The binding site on this cupin type-2 domain-containing protein from Flavobacteriaceae posed a mixed chemical problem. Nonpolar side chains lay among acidic and basic ones across strands and loops, so an antibody Fv had to cover hydrophobic surface while accommodating both kinds of charge. All structures and binding changes described here were computational predictions, not observations.

Target sequence: MYQINDTIKNQAFNKLQVSKLNDGPAETLLISLEKDATFPEHTAPRDAQIIVLEGEINFHINSEVYPIKTHQDFKFPKDIPHWVKAMENSKFLIIR

Starting Fv: VH: DVQLQESGPSLVKPSQTLSLTCSVTGDSDDDDNLSWIRKFPGNRLEYMGFVINSIITYYNPSLKSRISITRDTSKNQYYLDLNSVTTEDTATYYCANQNLEYWGQGTLVTVSA VL: DIVLTQSPATLSVTPGNSVSLSCRASQSVRNRLHWYQQKSHESPRLLIKYASTLESGIPSRFSGSGSGTDFTLSINSVETEDFGMYFCQQDKKYPLTFGGGTKLEIK

The two are predicted to dock like this:
């Protein structure tokens, strides 16, 4: 049975919110990050890709900052500490 | 309405692992998340960390080598493990949602020989 | 870590009078400062979020003000149910931190 899913549309901006959209061979996470909120430092268990659906985030890794805007993507390696700050209300995917 | 309840031993000996459970009941569990906070004697509160989606964790750097926050994959229960405790870990331990909007009642854990 | 310094440590007040509680941050937290009440034998209860926004269900005699580094919680006409501990908390930067608390007690 195929179904349309509205999770991306409906996930609210309230500090840091996370949903799992897909849990197969690859994992897809939806992040909603309120303006000025932080996704604190952590590592990924596999190489990962960020895709920004709306807004703008600053991605911090190895003391460098990468501003990623709507419809841009960014790849980063597993096991390297990173964190994110939202410069405006932002929704982005993490695929890994 | 969501209800949070901490449970576990009230007395732990130094050098042991402190293990607590947070049980979640109520109407909504769509936020797969939980935070742990503790309150020391003298009213000092310390944010310990969170788990989101069973796999995204944050730990306060002051506890990073000793703390683990996990979730039962059958859901609605979360765990705090704090290794190698000392008397300085005596505190009331609270679970709360990740955004600290609603808290459990707290459980006092005393670390004593 | 961002240090939150609350003053006074203890505030004695007669019910019906108004009070102000101070929280000062060691660096700017902009508006990401929240206030909690904790009565004896209870869990913390969110009162004010984002410096000045009253949480649903909290009496209008509570109000918050400030931004940056200096914040105030005000209670108009204190009621007997208001006695207890008050904490400020910031979420601008991890780890999240709390102030040392102000005890509001009956005079």

Numbering is sequential along each chain. Binder residues are marked VH or VL, and unmarked residues belong to the target. Each design was compared with the baseline, the best design up to that point.

Design 1 introduced VH N53V in CDR-H2, where the asparagine only grazed Val18, Ser19 and Lys20. For binding to the target, the edit was predicted to be beneficial, and it entered the baseline. The valine packed against Val18 and Lys20, suggesting that this strand suited a nonpolar partner. Elsewhere, VH Ile56 reached His42, VH Gln98 reached Leu16 and VL His34 hydrogen-bonded to Lys15. VL Arg32 lost its salt bridge to Glu34, and VL Lys92 no longer lay close to the like-charged Lys85.

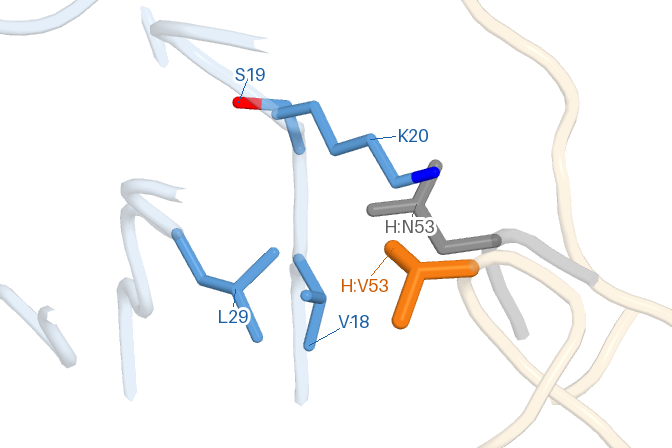
VH N53V beside Val18, Ser19, Lys20 and Leu29, with the old side chain gray, the new one orange and target residues blue. Dashes in these pictures mark polar contacts in a single prediction; only those that persist from model to model count as bonds in the text.

Design 2 applied VH S54G to a CDR-H2 serine with no stable target contact. The edit left predicted affinity about unchanged and was not kept. The glycine made no lasting contact either, so the hydroxyl appeared dispensable.

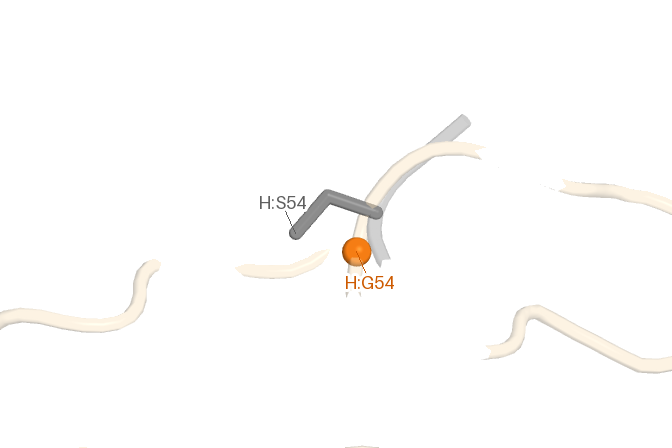
VH S54G, with no target residue near enough to be drawn.

Design 3 combined VH I56R with VL R30N/Y94S. VH Ile56 had packed against Phe39 and His42, VL Arg30 (CDR-L1) had formed a salt bridge with Asp36, and VL Tyr94 (CDR-L3) had rested on Thr38 and Pro40. The edits made predicted binding much weaker and were dropped. No reliable binding mode emerged, possibly because hydrophobic packing and a charge pair were removed together.

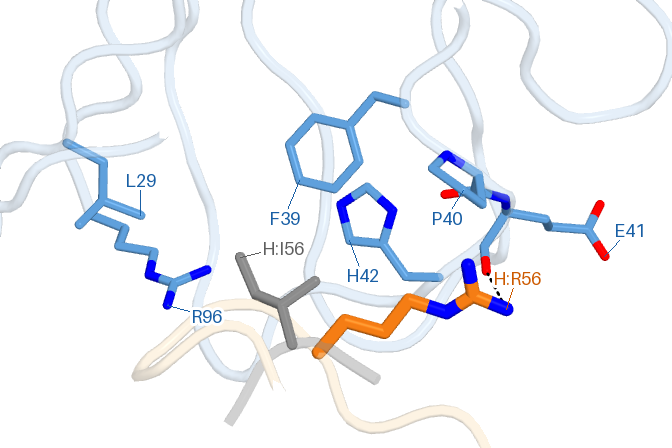
VH I56R near Phe39, Pro40, His42 and Arg96.

Design 4 tested VH T57R at a CDR-H2 threonine that brushed Glu41 and His42. According to the model, the edit likely had no effect on binding, and the baseline stood. The arginine barely reached His42 and formed no salt bridge with Glu41, consistent with a peripheral position.

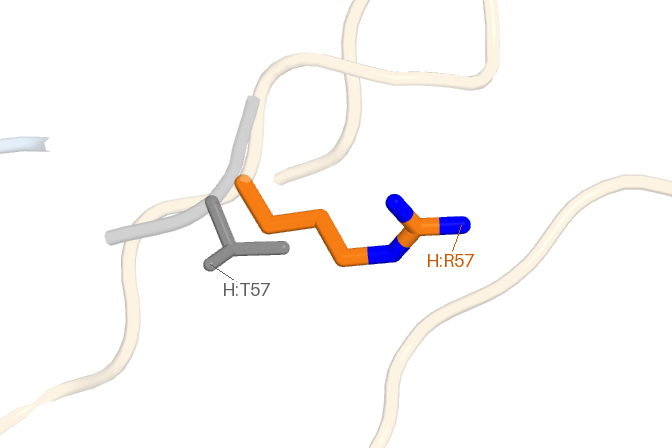
VH T57R, with no target residue within drawing range.

Design 5 carried VL R30S/Y50L/Y94I. These replaced the Asp36 salt-bridge partner, a CDR-L2 tyrosine that packed against and hydrogen-bonded to Glu34, and the tyrosine on Thr38 and Pro40. The combination was predicted to be highly detrimental and was discarded. The Fv adopted a different pose, with VL Ser30 and VL Leu50 lacking stable contacts. VL Ile94 packed against Glu41, His42 and Pro81 and made a backbone hydrogen bond to Glu41, which apparently did not make up for the lost contacts.

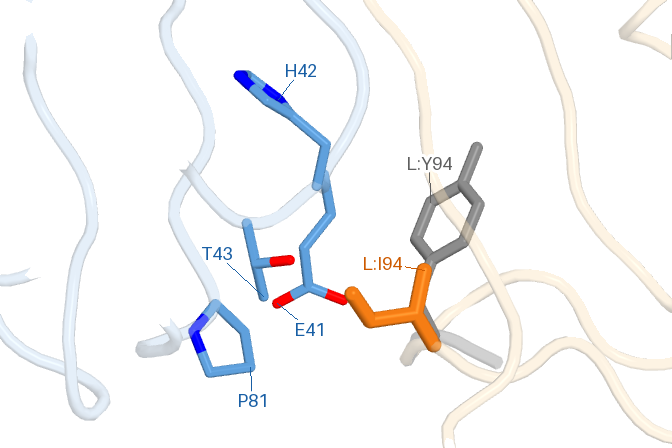
VL Y94I near Glu41, His42, Thr43 and Pro81, with the old binder superposed on the new pose.

Design 6 made the edit VH I52V in CDR-H2, where the isoleucine packed against Leu16 and Val18. Modelled binding benefited, and this design became the baseline. The valine retained only Val18, while VL Arg32 regained its salt bridge to Glu34. The shorter side chain may have let the Fv seat better, although the contacts alone did not establish this.

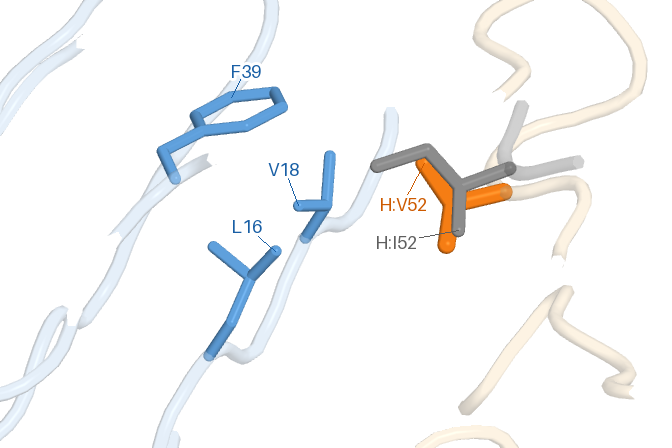
VH I52V beside Leu16, Val18 and Phe39.

Design 7 introduced VL K92N at a CDR-L3 lysine that skimmed Thr38. Predicted affinity stayed about level, and the edit was not adopted. The asparagine lay marginally against Thr38 and Lys85. The salt bridge between VL Arg32 and Glu34 disappeared again, suggesting that it contributed little.

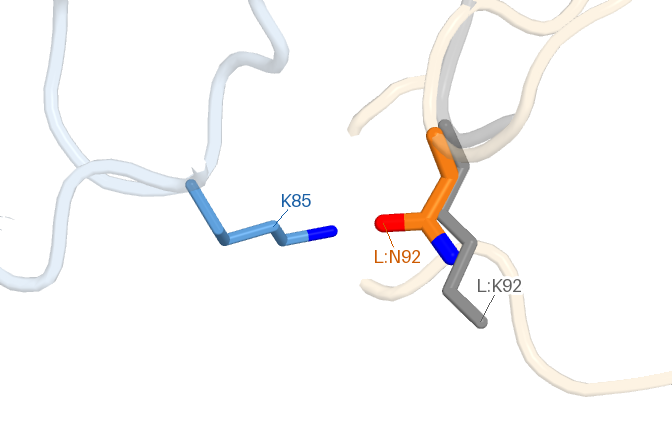
VL K92N near Lys85.

Design 8 combined VH V53A/E101D with VL R30S. VH Val53 had packed along Val18, Ser19 and Lys20, VH Glu101 (CDR-H3) had hydrogen-bonded to Asn14, and VL Arg30 had paired with Asp36 while lying near Lys85. The edits made computed binding weaker and were set aside. VH Ala53 only grazed Val18, Lys20 and Leu29, VH Asp101 barely reached Asn14, and VL Ser30 had no steady partner. Shortening these side chains probably loosened the interface, but their separate effects were unresolved.

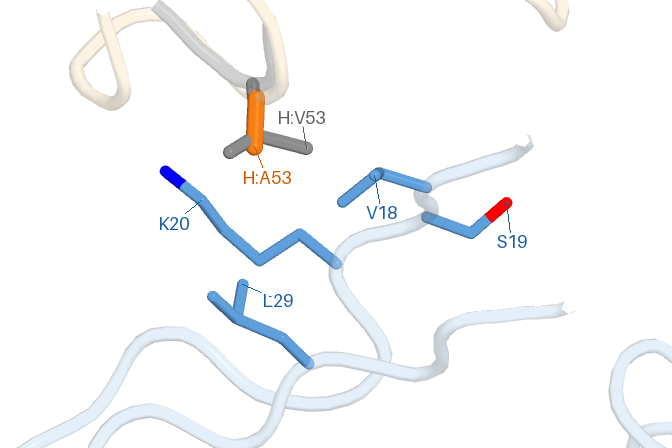
VH V53A beside Val18, Ser19, Lys20 and Leu29.

Design 9 applied VH N99S to a CDR-H3 asparagine that hydrogen-bonded to the Asn14 backbone and packed against Lys15. The model indicated that binding was likely unaffected, so the baseline was retained. The serine hydrogen-bonded to Asn14, kept the packing and added a backbone hydrogen bond with Lys15, while VL His34 lost its bond to that lysine. These changes may have offset one another.

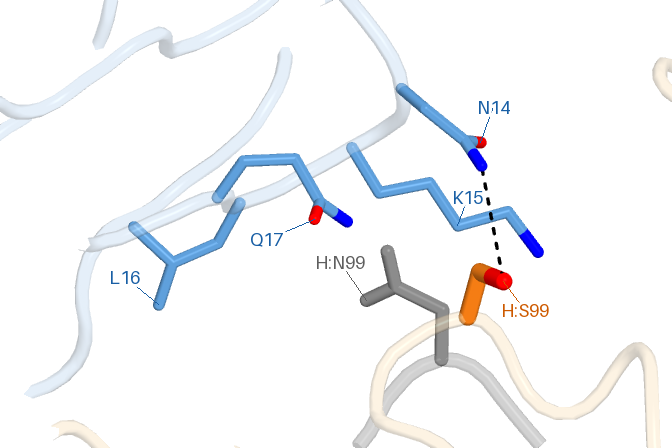
VH N99S alongside Asn14, Lys15, Leu16 and Gln17.

Design 10 joined VH I55V/Y58W with VL Y94T. In CDR-H2, VH Ile55 had lightly touched Glu27 and Arg96 and VH Tyr58 had packed against Pro40, while VL Tyr94 had covered Thr38 and Pro40. For binding, the set was predicted to be very harmful, and it was rejected. No dependable pose was found. Aromatic rings pack well against proline, and enlarging one while removing another may have spoiled that fit.

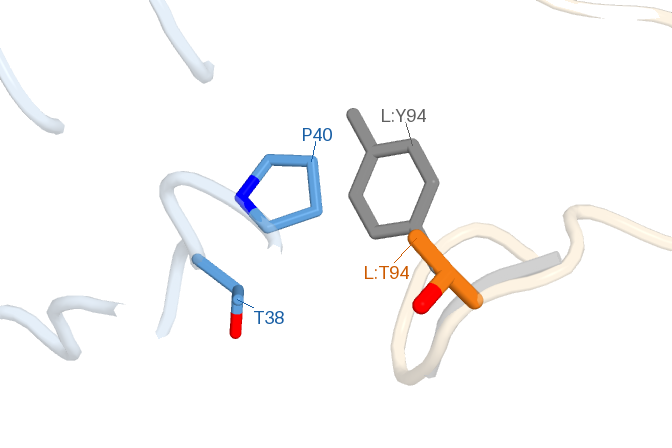
VL Y94T near Thr38 and Pro40, with the variant superposed on the earlier pose.

Design 11 tested VH T57D, replacing a threonine in marginal contact with His42. The edit lowered predicted affinity and was not retained. The aspartate remained marginal, but neighbouring VH Ile56 lost its packing on His42. Because arginine had been tolerated, the cost may have been specific to an acid near Glu41.

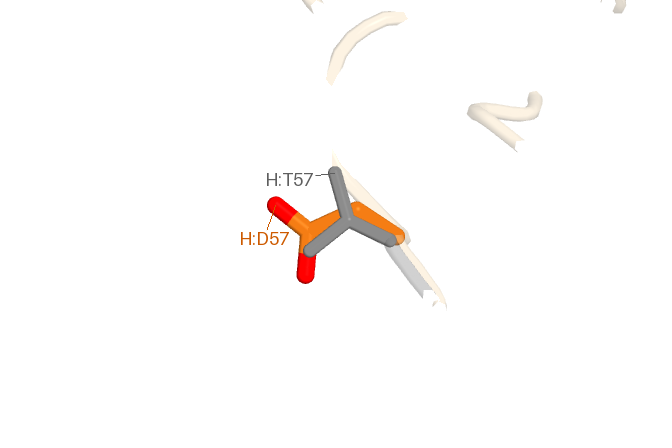
VH T57D, with no target residue close enough to appear.

Design 12 carried VL H34G/Y50F/Y94I. The CDR-L1 histidine had hydrogen-bonded to Lys15, VL Tyr50 had bonded to and packed against Glu34, and VL Tyr94 had contacted Thr38 and Pro40. Expected binding became far weaker, leaving the baseline in place. The complex had no credible pose. Removing hydrogen-bonding groups together with the ring on Pro40 was a plausible cause.

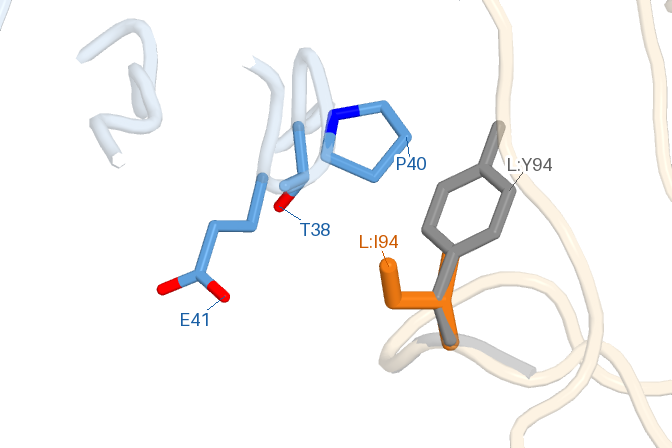
VL Y94I near Thr38, Pro40 and Glu41, with the variant overlaid on the earlier pose.

Design 13 introduced VH V53A/S54G/I55D. The valine had packed along Val18, Ser19 and Lys20, the serine had lacked a stable contact, and the isoleucine had grazed Glu27 and Arg96. According to the model, the edits likely enhanced binding, and all entered the baseline. VH Ala53 packed against Val18 and Ser19, the VH Gly54 backbone hydrogen-bonded to Arg96, and VH Asp55 made no steady contact. VH Asn33 gained a hydrogen bond to the Val18 backbone, and VH Phe50 reached Leu16. However, framework VH Arg71 approached the like-charged Lys20, and VL Arg32 lost its salt bridge to Glu34. Since VH S54G alone had been neutral and VH V53A had appeared in a design predicted to be weaker, the gain may have reflected a collective resettling of the loop.

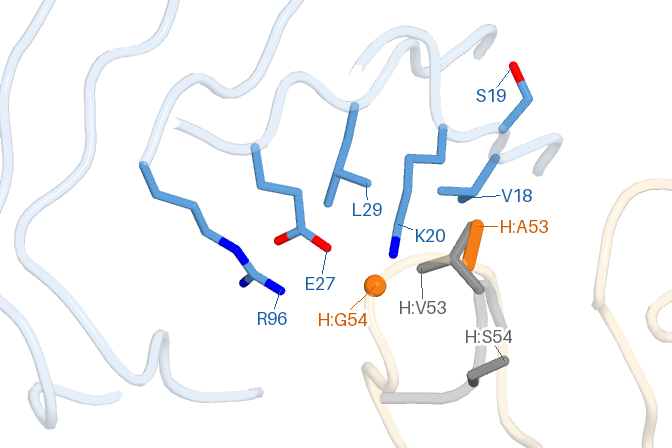
VH V53A/S54G near Val18, Ser19, Lys20 and Arg96.

Design 14 applied VH Y58F to the tyrosine packed against Pro40. The edit was predicted to be neutral for binding and was not carried forward. The phenylalanine preserved the contact, implying that the hydroxyl added little to the ring.

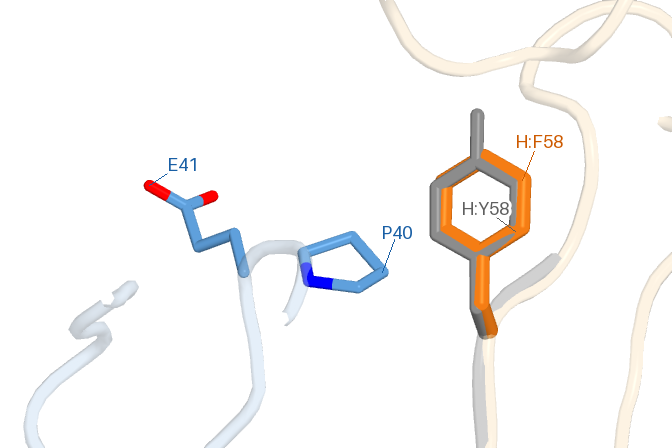
VH Y58F beside Pro40 and Glu41.

Design 15 tested VH I56H at the isoleucine lying against Phe39 and His42. The edit sharply lowered modelled affinity and was discarded. The histidine kept that packing and added a hydrogen bond to Arg96, while VH Phe50 lost Leu16. These contacts did not readily explain so large a decline, although partly burying a polar ring may have been costly.

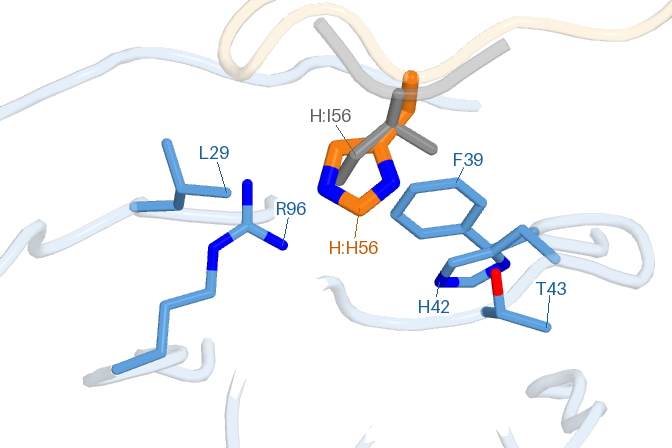
VH I56H among Leu29, Phe39, His42 and Arg96.

Design 16 combined VH G54Q/N99D with VL Y94N. VH Gly54 had bonded to Arg96 through its backbone, VH Asn99 had engaged the Asn14 backbone and Lys15, and VL Tyr94 had packed against Pro40. The edits made predicted binding much weaker and were not kept. No trustworthy pose was obtained. Constraining the glycine position, removing an amide donor and losing the ring could each have contributed.

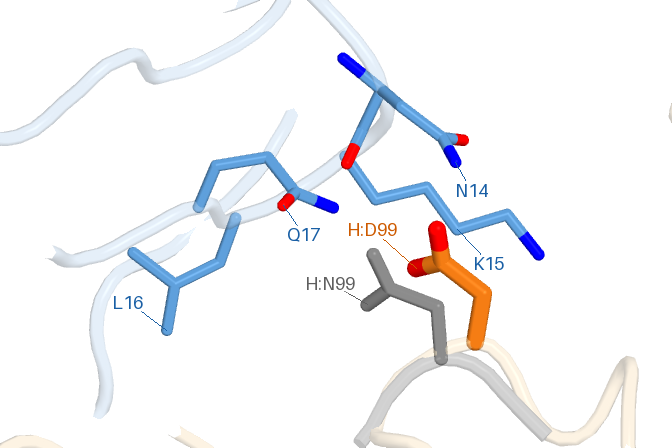
VH N99D near Asn14, Lys15, Leu16 and Gln17, with the variant placed on the earlier pose.

Design 13 was the best overall, differing from the start by VH I52V/N53A/S54G/I55D. Its interface was modelled with confidence, and its predicted binding was far stronger than that of the starting Fv.

Final Fv: VH: DVQLQESGPSLVKPSQTLSLTCSVTGDSDDDDNLSWIRKFPGNRLEYMGFVVAGDITYYNPSLKSRISITRDTSKNQYYLDLNSVTTEDTATYYCANQNLEYWGQGTLVTVSA VL: DIVLTQSPATLSVTPGNSVSLSCRASQSVRNRLHWYQQKSHESPRLLIKYASTLESGIPSRFSGSGSGTDFTLSINSVETEDFGMYFCQQDKKYPLTFGGGTKLEIK

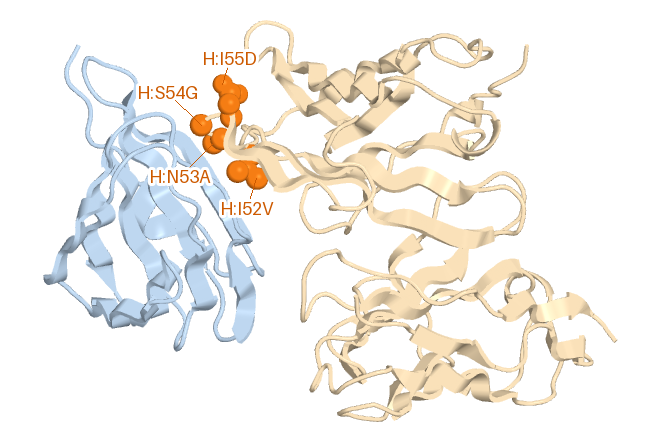
The final complex, with the target pale blue, the binder pale orange and side chains that differ from the start shown as orange spheres.

Overall, the predictions favored a compact CDR-H2. Small nonpolar side chains at VH positions 52 and 53 suited Val18, and glycine at VH 54, accompanied by VH Ala53 and VH Asp55, offered its backbone to Arg96. Phe39 and His42 were better served by isoleucine than histidine at VH 56. Pro40 was covered by the aromatic rings of VH Phe50, VL Tyr94 and either tyrosine or phenylalanine at VH 58.

Around this core, the favored design paired VL Asp91 with Lys15, VL Arg30 with Asp36, VL Tyr50 with Glu34 and VH Glu101 with Asn14, although none was tested alone. Either asparagine or serine at VH 99 could engage Asn14 and Lys15. The predictions argued against histidine at VH 56, aspartate at VH 57 and shortening several contact residues at once. They also favored keeping VL Tyr94: every design that replaced it fared far worse, though always alongside other edits.